Student: What is the starting design, and how does it sit on its target?

Tutor: It is a nanobody against a DUF1934 domain-containing protein from Lactobacillales. The structures are computed, so every binding effect is a prediction too.

Student: These are the sequences, each numbered sequentially along its chain.

Target: MKLTIETVLSQGGETMKQRMLADATRLRKDSGFVLSYVEEETNTRVKIEVNTTEATPQVTLHRQGDVRSQMDFHHTKATKGIYELGAGRQMHFEIRTKQVHLEETEEMVLLVLEYQLFQQKQLITSSLVTFQLQIKENV

Nanobody: QVQLVESGGGLVQAEGSLRLSCLVSGDVFEPLIQGWYRQAPGKQREFVARITASGKKHYADSVRGRFTISKDNSKKTLYLQMGSLQPEDTAVYYCRLLSLMTYWGQGTQVTVSS

Modelled complex:
């Protein structure tokens, strides 16, 4: 299945926009689903766990490879982001999520995450990330 | 504002050597991965080498044994030592830095004459 990932990220007055295409799979669960793909540039497996048991979804983004991280997203509660730096060192963030939007049809999945990363109560980045999975190919 | 500036490119004869440098300027959050990519005319950009925060190095098969990636954190500089250069190594070489954002340099031309 084709996954399009679009990121708008702001840090220190600079904004970066990035678009990535990946081959993805979707594993259905009783509590929602998991999207899986590989970031080939970093040889990193990415898993996006989407829990749909509540009205607003809860999301965990997990990276394993040359980048190792976990980011938890909740629309009303501050959550944690953790990056592994090697040799037991870690980098920690507080995540404040502004939006989690999920739309599912027979043809596509759209997941939108809007969030901020904080460290020691200081804003580090603001991000808007869009995941669009095409389930059925047109043509 | 984060900027990556490559230098050290140029024209070199086959079997020659070049050392590329990438200076990182600005306030960059802890780098996770730093690397080199290249793009030959009419081709897709390809991976060359990367170094992780812990110092683990990875190379494309086409350059293994001929190229060496390294970094100097005190100078905020990433290096690519290129040896035994061949005409097929002719490309624009790009520096890349991954932290919370991905940053790219503007590229430096490497031309290997036969």
């Amino acid at each position: 299945m084709k996954l399009t990932i679009e990121t708008v990220l702001s840090q220190g007055g600079e904004t970066m926009k990035q678009r990535m295409l990946a081959d993805a799979t979707r594993l259905r669960k009783d509590s929602g689903f998991v999207l899986s793909y590989v970031e080939e540039e970093t040889n990193t497996r990415v898993k996006i766990e989407v829990n749909t048991t509540e009205a607003t979804p809860q999301v965990t983004l997990h990276r394993q490879g040359d980048v190792r991280s976990q980011m938890d997203f909740h629309h009303t509660k501050a959550t944690k982001g953790i990056y592994e730096l090697g040799a037991g060192r870690q980098m920690h963030f507080e995540i404040r999520t502004k939006q989690v939007h999920l739309e599912e049809t027979e043809e596509m999945v759209l997941l939108v995450l809007e969030y901020q990363l904080f460290q020691q109560k200081q804003l580090i980045t603001s991000s808007l990330v869009t995941f669009q999975l095409q389930i059925k190919e047109n043509v | 504002q984060v900027q990556l500036v490559e230098s050290g490119g140029g024209l070199v004869q086959a079997e020659g050597s070049l050392r590329l440098s990438c200076l990182v300027s600005g306030d960059v959050f802890e780098p996770l991965i730093q690397g080199w990519y290249r793009q030959a005319p009419g081709k897709q950009r390809e991976f060359v080498a990367r170094i992780t925060a812990s110092g683990k190095k990875h190379y494309a098969d086409s350059v293994r044994g001929r190229f060496t990636i390294s970094k100097d954190n005190s100078k905020k500089t990433l290096y690519l030592q290129m040896g035994s250069l061949q005409p097929e190594d002719t490309a624009v070489y790009y520096c890349r830095l991954l932290s919370l954002m991905t940053y790219w340099g503007q590229g430096t031309q490497v031309t290997v004459s036969s």

Which residues meet?

Tutor: The binder's Phe29, Leu32 and Leu100 cover a hydrophobic patch on the target's strands, including Tyr83, Met91 and Phe93. Its Arg50 and Arg96 form salt bridges with the target's loop residues Asp66 and Glu41, respectively.

Student: What does mutating the binder's leucine 100 to tryptophan, in CDR3, do?

Tutor: Predicted affinity decreases. Leucine touches the target's Tyr83, Phe93, Leu117 and Thr125, whereas tryptophan loses Tyr83. The bulky ring probably fits less well. The starting design remains the incumbent, the best so far, on which each new design builds.

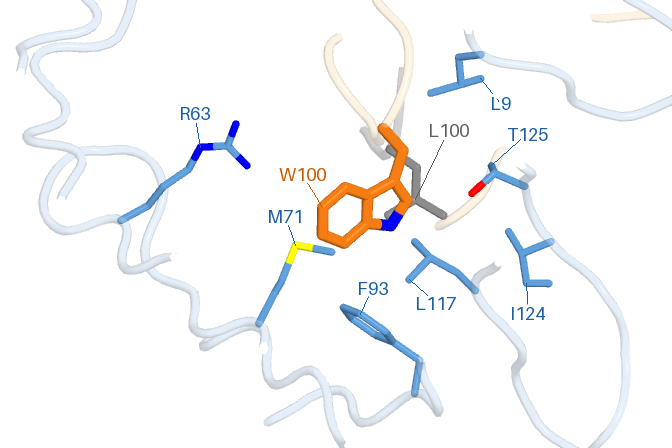
Leucine 100 to tryptophan near target Phe93, Leu117 and Thr125, with the old side chain gray, the new one orange and the target's residues blue. Dashes in these pictures mark polar contacts in a single prediction; the text counts only contacts that most of the models share.

Student: What about isoleucine 33 to valine, arginine 50 to threonine and tyrosine 103 to leucine?

Tutor: The calculation strongly disfavors them. The original residues contact the target's Asp66 and Val67, Glu41, Thr42 and Asp66, and Gln11, respectively. The variant has no reliable placement, and no single mutation can be blamed.

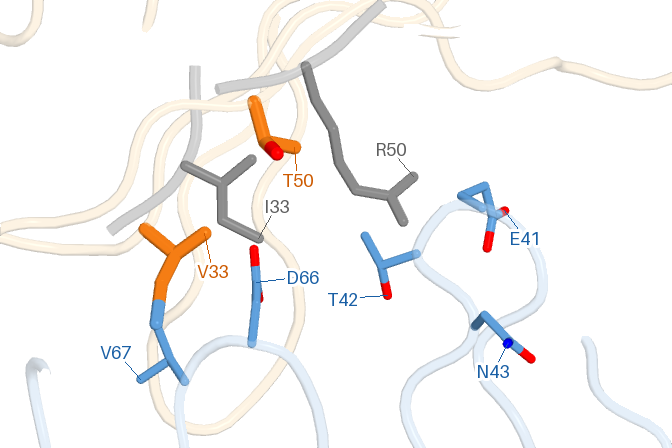
Arginine 50 to threonine and isoleucine 33 to valine, with target Glu41, Thr42, Asp66 and Val67.

Student: And phenylalanine 29 to leucine, in CDR1?

Tutor: It outperforms in silico and becomes the incumbent. Leucine keeps the target's Met91 and Phe93 but gives up Gln119 and Ile124, while binder Arg50 loses target Thr42. A smaller hydrophobic side chain may settle more easily, though the contacts alone don't explain the gain.

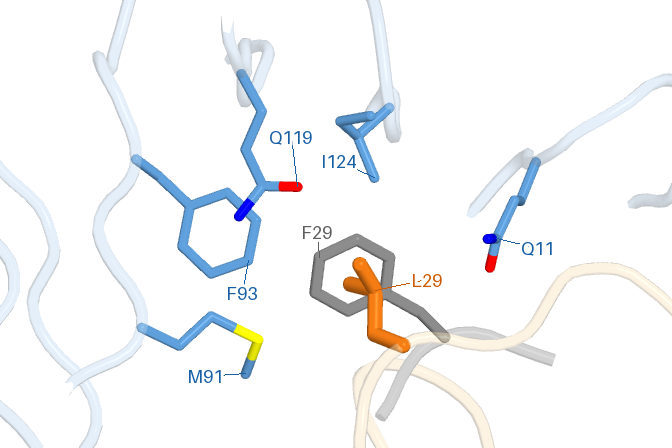
Phenylalanine 29 to leucine, with target Met91, Phe93, Gln119 and Ile124.

Student: How does arginine 50 to methionine, in CDR2, fare?

Tutor: Predicted affinity decreases sharply, and the binding position becomes uncertain. Arginine pairs with target Asp66 and hydrogen-bonds to the backbone of target Glu41. Methionine is long but uncharged, and its side chain can do neither.

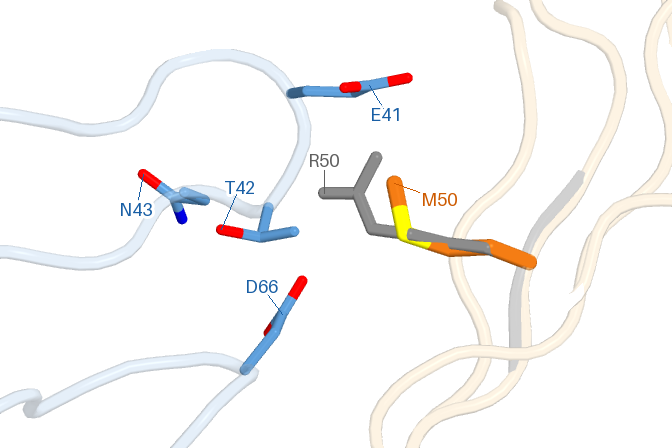
Arginine 50 to methionine, laid onto the earlier design's pose beside target Glu41 and Asp66.

Student: Suppose we combine leucine 32 to valine, leucine 100 to glycine and tyrosine 103 to arginine?

Tutor: That design underperforms badly in silico, with no dependable pose. Both leucines touch target Tyr83, and the tyrosine hydrogen-bonds to target Gln11. Stripping hydrophobic cover may hurt, but the effects can't be separated.

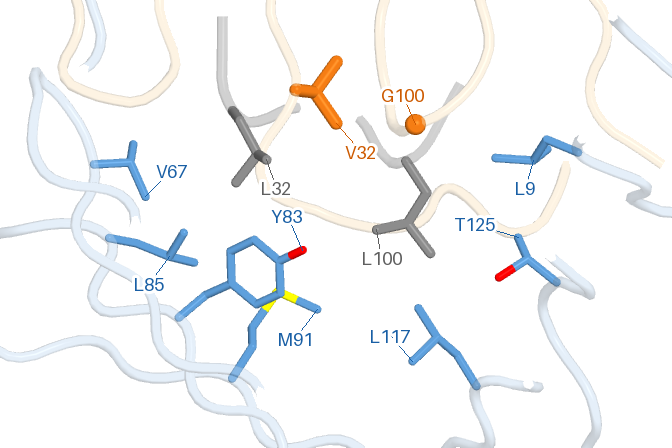
Leucine 100 to glycine and leucine 32 to valine, with target Tyr83, Leu117 and Thr125.

Student: What happens with arginine 50 to isoleucine?

Tutor: It is predicted to impair binding severely, again leaving the pose uncertain. Like methionine and threonine, isoleucine offers target Asp66 no positive charge, which suggests that the salt bridge anchors the nanobody.

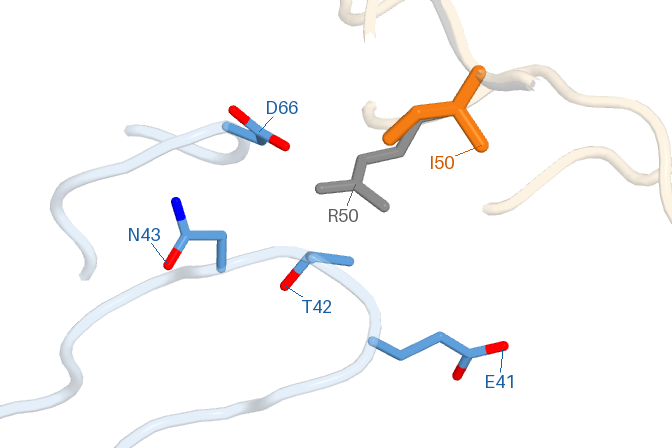
Arginine 50 to isoleucine, laid onto the earlier design's pose beside target Glu41 and Asp66.

Student: And threonine 102 to arginine, in CDR3?

Tutor: Predicted affinity increases, making this the incumbent. Threonine only grazes target Met16, whereas arginine forms salt bridges with target Glu39 and Glu41. Binder Leu32 and Leu98 also gain contacts with target Val67 and Glu41, respectively. These gains apparently outweigh the lost hydrogen bond from binder Tyr103 to target Gln11.

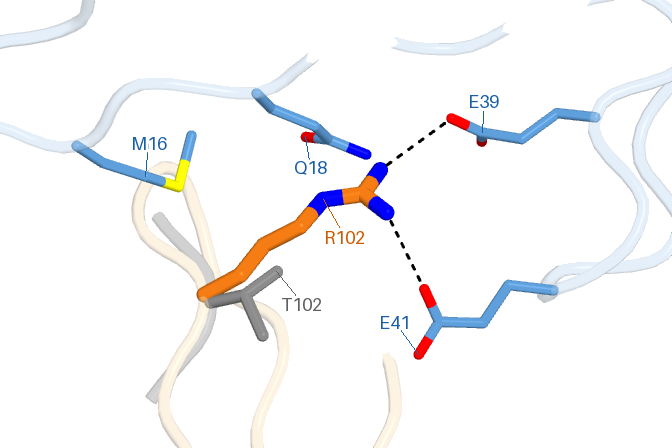
Threonine 102 to arginine, with target Met16, Glu39 and Glu41.

Student: What about its neighbor, tyrosine 103 to threonine?

Tutor: This is heavily disfavored by the calculation, and no trustworthy pose emerges. The tyrosine now only brushes the target's Gln11 and Glu14, so its contacts don't explain such a large loss.

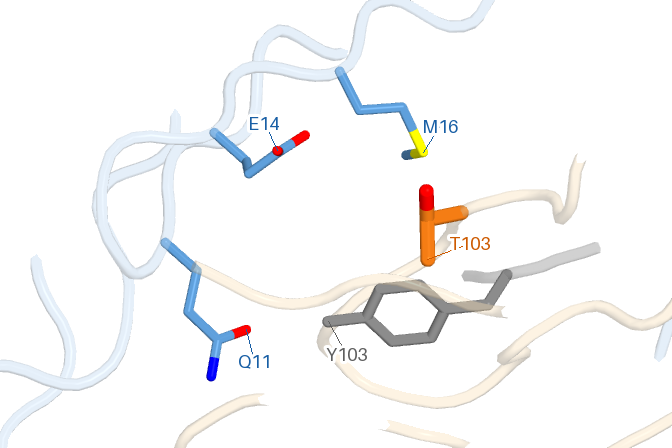
Tyrosine 103 to threonine, with target Gln11, Glu14 and Met16.

Student: And tyrosine 103 to glutamine?

Tutor: It underperforms in silico, though less severely. Glutamine just skims target Glu14. Binder Ile33 gains target Thr42 and binder Lys56 pairs with target Asp66, but binder Leu32 loses target Val67. Both replacements lack the aromatic ring, which perhaps supports CDR3's shape.

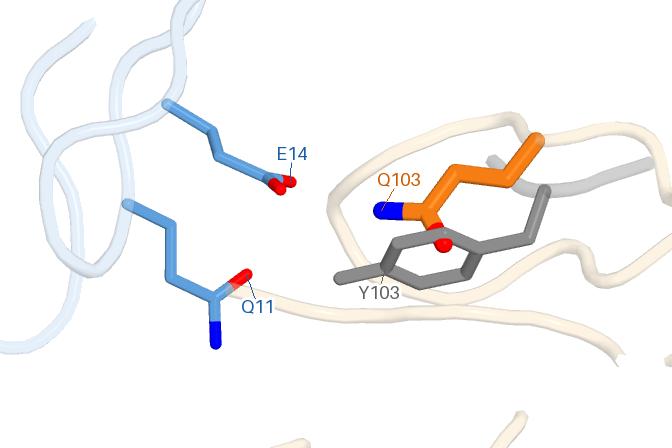
Tyrosine 103 to glutamine, with target Gln11 and Glu14.

Student: How about isoleucine 33 to phenylalanine, lysine 56 to tyrosine and methionine 101 to leucine?

Tutor: Together they are predicted to impair binding greatly. Position 33 shifts from the target's Asp66 and Val67 to Glu41 and Thr42, Tyr56 finds no lasting partner, and position 101 trades target Gln11 for Gln18. Binder His58 lets go of target Asp66, and binder Leu98 of target Glu41. A weaker hold on these acidic residues may be the shared cost.

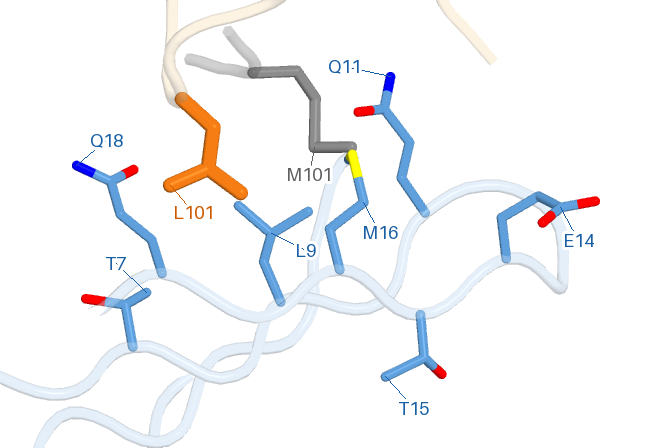
Methionine 101 to leucine, with target Leu9, Gln11, Met16 and Gln18.

Student: What does leucine 100 to serine do?

Tutor: The calculation disfavors it. Serine hydrogen-bonds to target Gln11, and binder Leu29 reaches target Ile124, but leucine's contacts with the target's Tyr83, Phe93, Leu117 and Thr125 vanish. Taken with tryptophan, this suggests a site suited to a medium-sized hydrophobic group.

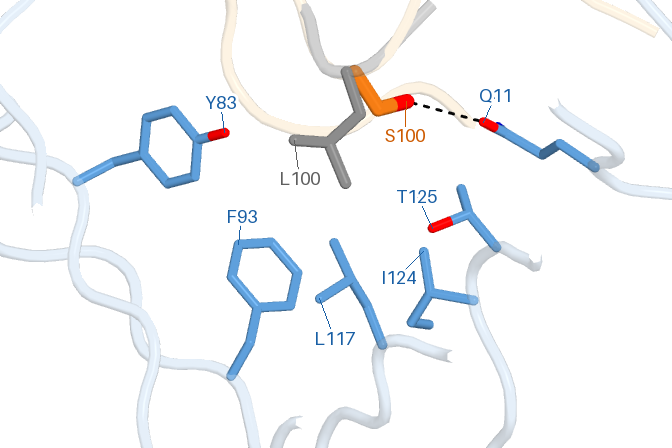
Leucine 100 to serine, with target Gln11, Tyr83, Phe93, Leu117 and Thr125.

Student: And isoleucine 33 to valine, serine 54 to alanine and lysine 56 to arginine?

Tutor: This design is predicted to improve binding and becomes the incumbent. Position 33 keeps target Asp66 and swaps Val67 for Thr42, which binder Arg50 also regains. Ala54, like the serine, grazes the target's Leu85 and Gly86, while position 56 moves its light touch from target Asp66 to Gly65 and Arg68. Some contacts fade, including binder Arg102's salt bridge with target Glu39. No mutation earns sole credit, but Val33, also present in an earlier, disfavored trio, is tolerable here.

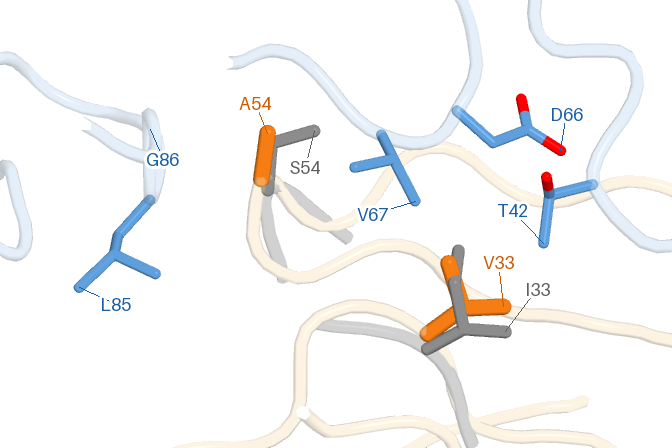
Isoleucine 33 to valine and serine 54 to alanine, with target Thr42, Asp66, Val67, Leu85 and Gly86.

Student: What about threonine 52 to isoleucine, arginine 96 to isoleucine and leucine 100 to proline?

Tutor: Predicted affinity decreases steeply. Position 52 still touches target Asp66, but position 96 loses its salt bridge with target Glu41, and proline keeps only target Phe93, dropping Tyr83 and Thr125. Binder Tyr103 regains its bond to target Gln11, yet contacts from binder Leu32, Val33 and Leu98 slip. Several losses could contribute.

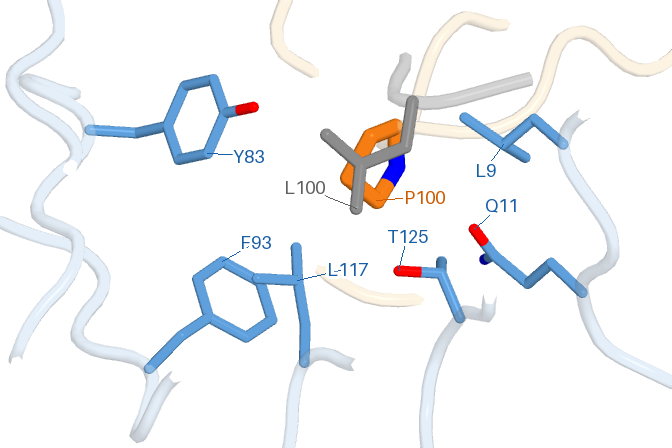
Leucine 100 to proline, with target Tyr83, Phe93 and Thr125.

Student: And leucine 29 to valine?

Tutor: Predicted affinity is essentially unchanged, so the incumbent stays. Valine keeps target Met91 but loses Phe93. Binder Glu30 and Leu100 pick up target Met91 and Leu117, respectively, perhaps compensating.

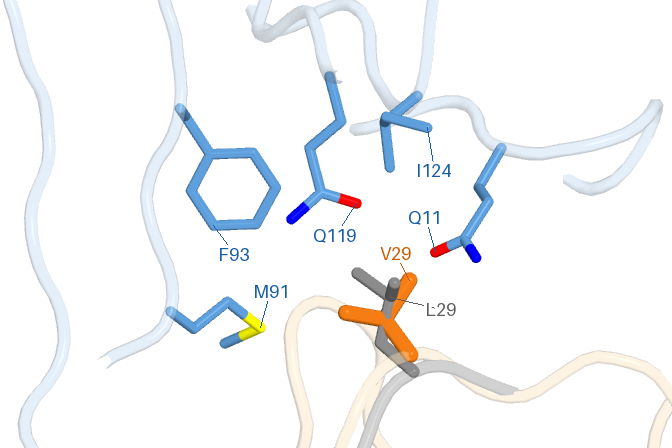
Leucine 29 to valine, with target Met91 and Phe93.

Student: What of threonine 52 to tyrosine, alanine 53 to glutamate and arginine 102 to leucine?

Tutor: They underperform by a wide margin in silico, without a reliable pose. In the incumbent, Thr52 touches target Asp66, Ala53 touches target Leu85, and Arg102 engages the target's Met16, Gln18 and Glu41. Crowding, an added negative charge or the missing salt bridge could each matter.

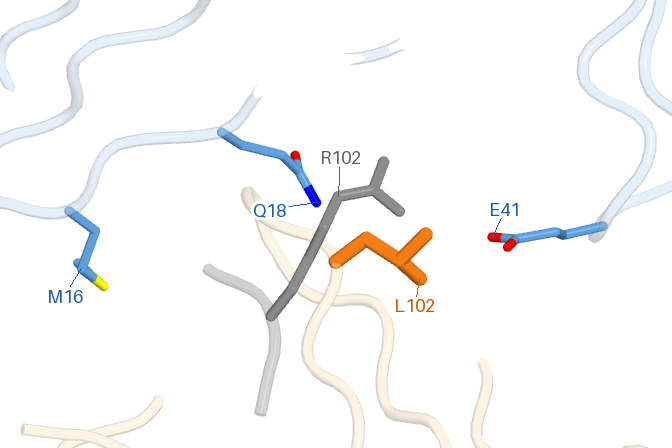
Arginine 102 to leucine, with target Met16, Gln18 and Glu41.

Student: Which design is best overall?

Tutor: The one carrying Leu29, Val33, Ala54, Arg56 and Arg102. It far outperforms the start in silico, with a confidently modeled interface.

Final design: QVQLVESGGGLVQAEGSLRLSCLVSGDVLEPLVQGWYRQAPGKQREFVARITAAGRKHYADSVRGRFTISKDNSKKTLYLQMGSLQPEDTAVYYCRLLSLMRYWGQGTQVTVSS

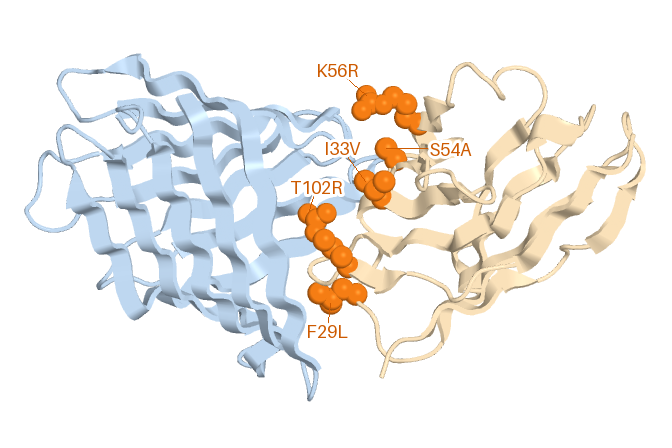
The final complex, with the target pale blue, the binder pale orange and side chains that differ from the start as orange spheres.

Student: What does this target want from a binder?

Tutor: The predictions favor positive charge facing its acidic loops: binder Arg50 at target Asp66, and binder Arg96 and Arg102 at target Glu41. On the strands, they favor moderately sized hydrophobic side chains: leucine or valine at binder position 29 against target Met91, and leucine at 100 against target Tyr83 and Phe93. Binder Leu32 and Met101 also contact the strands, though neither is changed alone. Tyrosine is preferred at 103. The predictions argue against removing the charge at 50, shrinking the side chain at 103, or putting a very bulky or small polar residue at 100.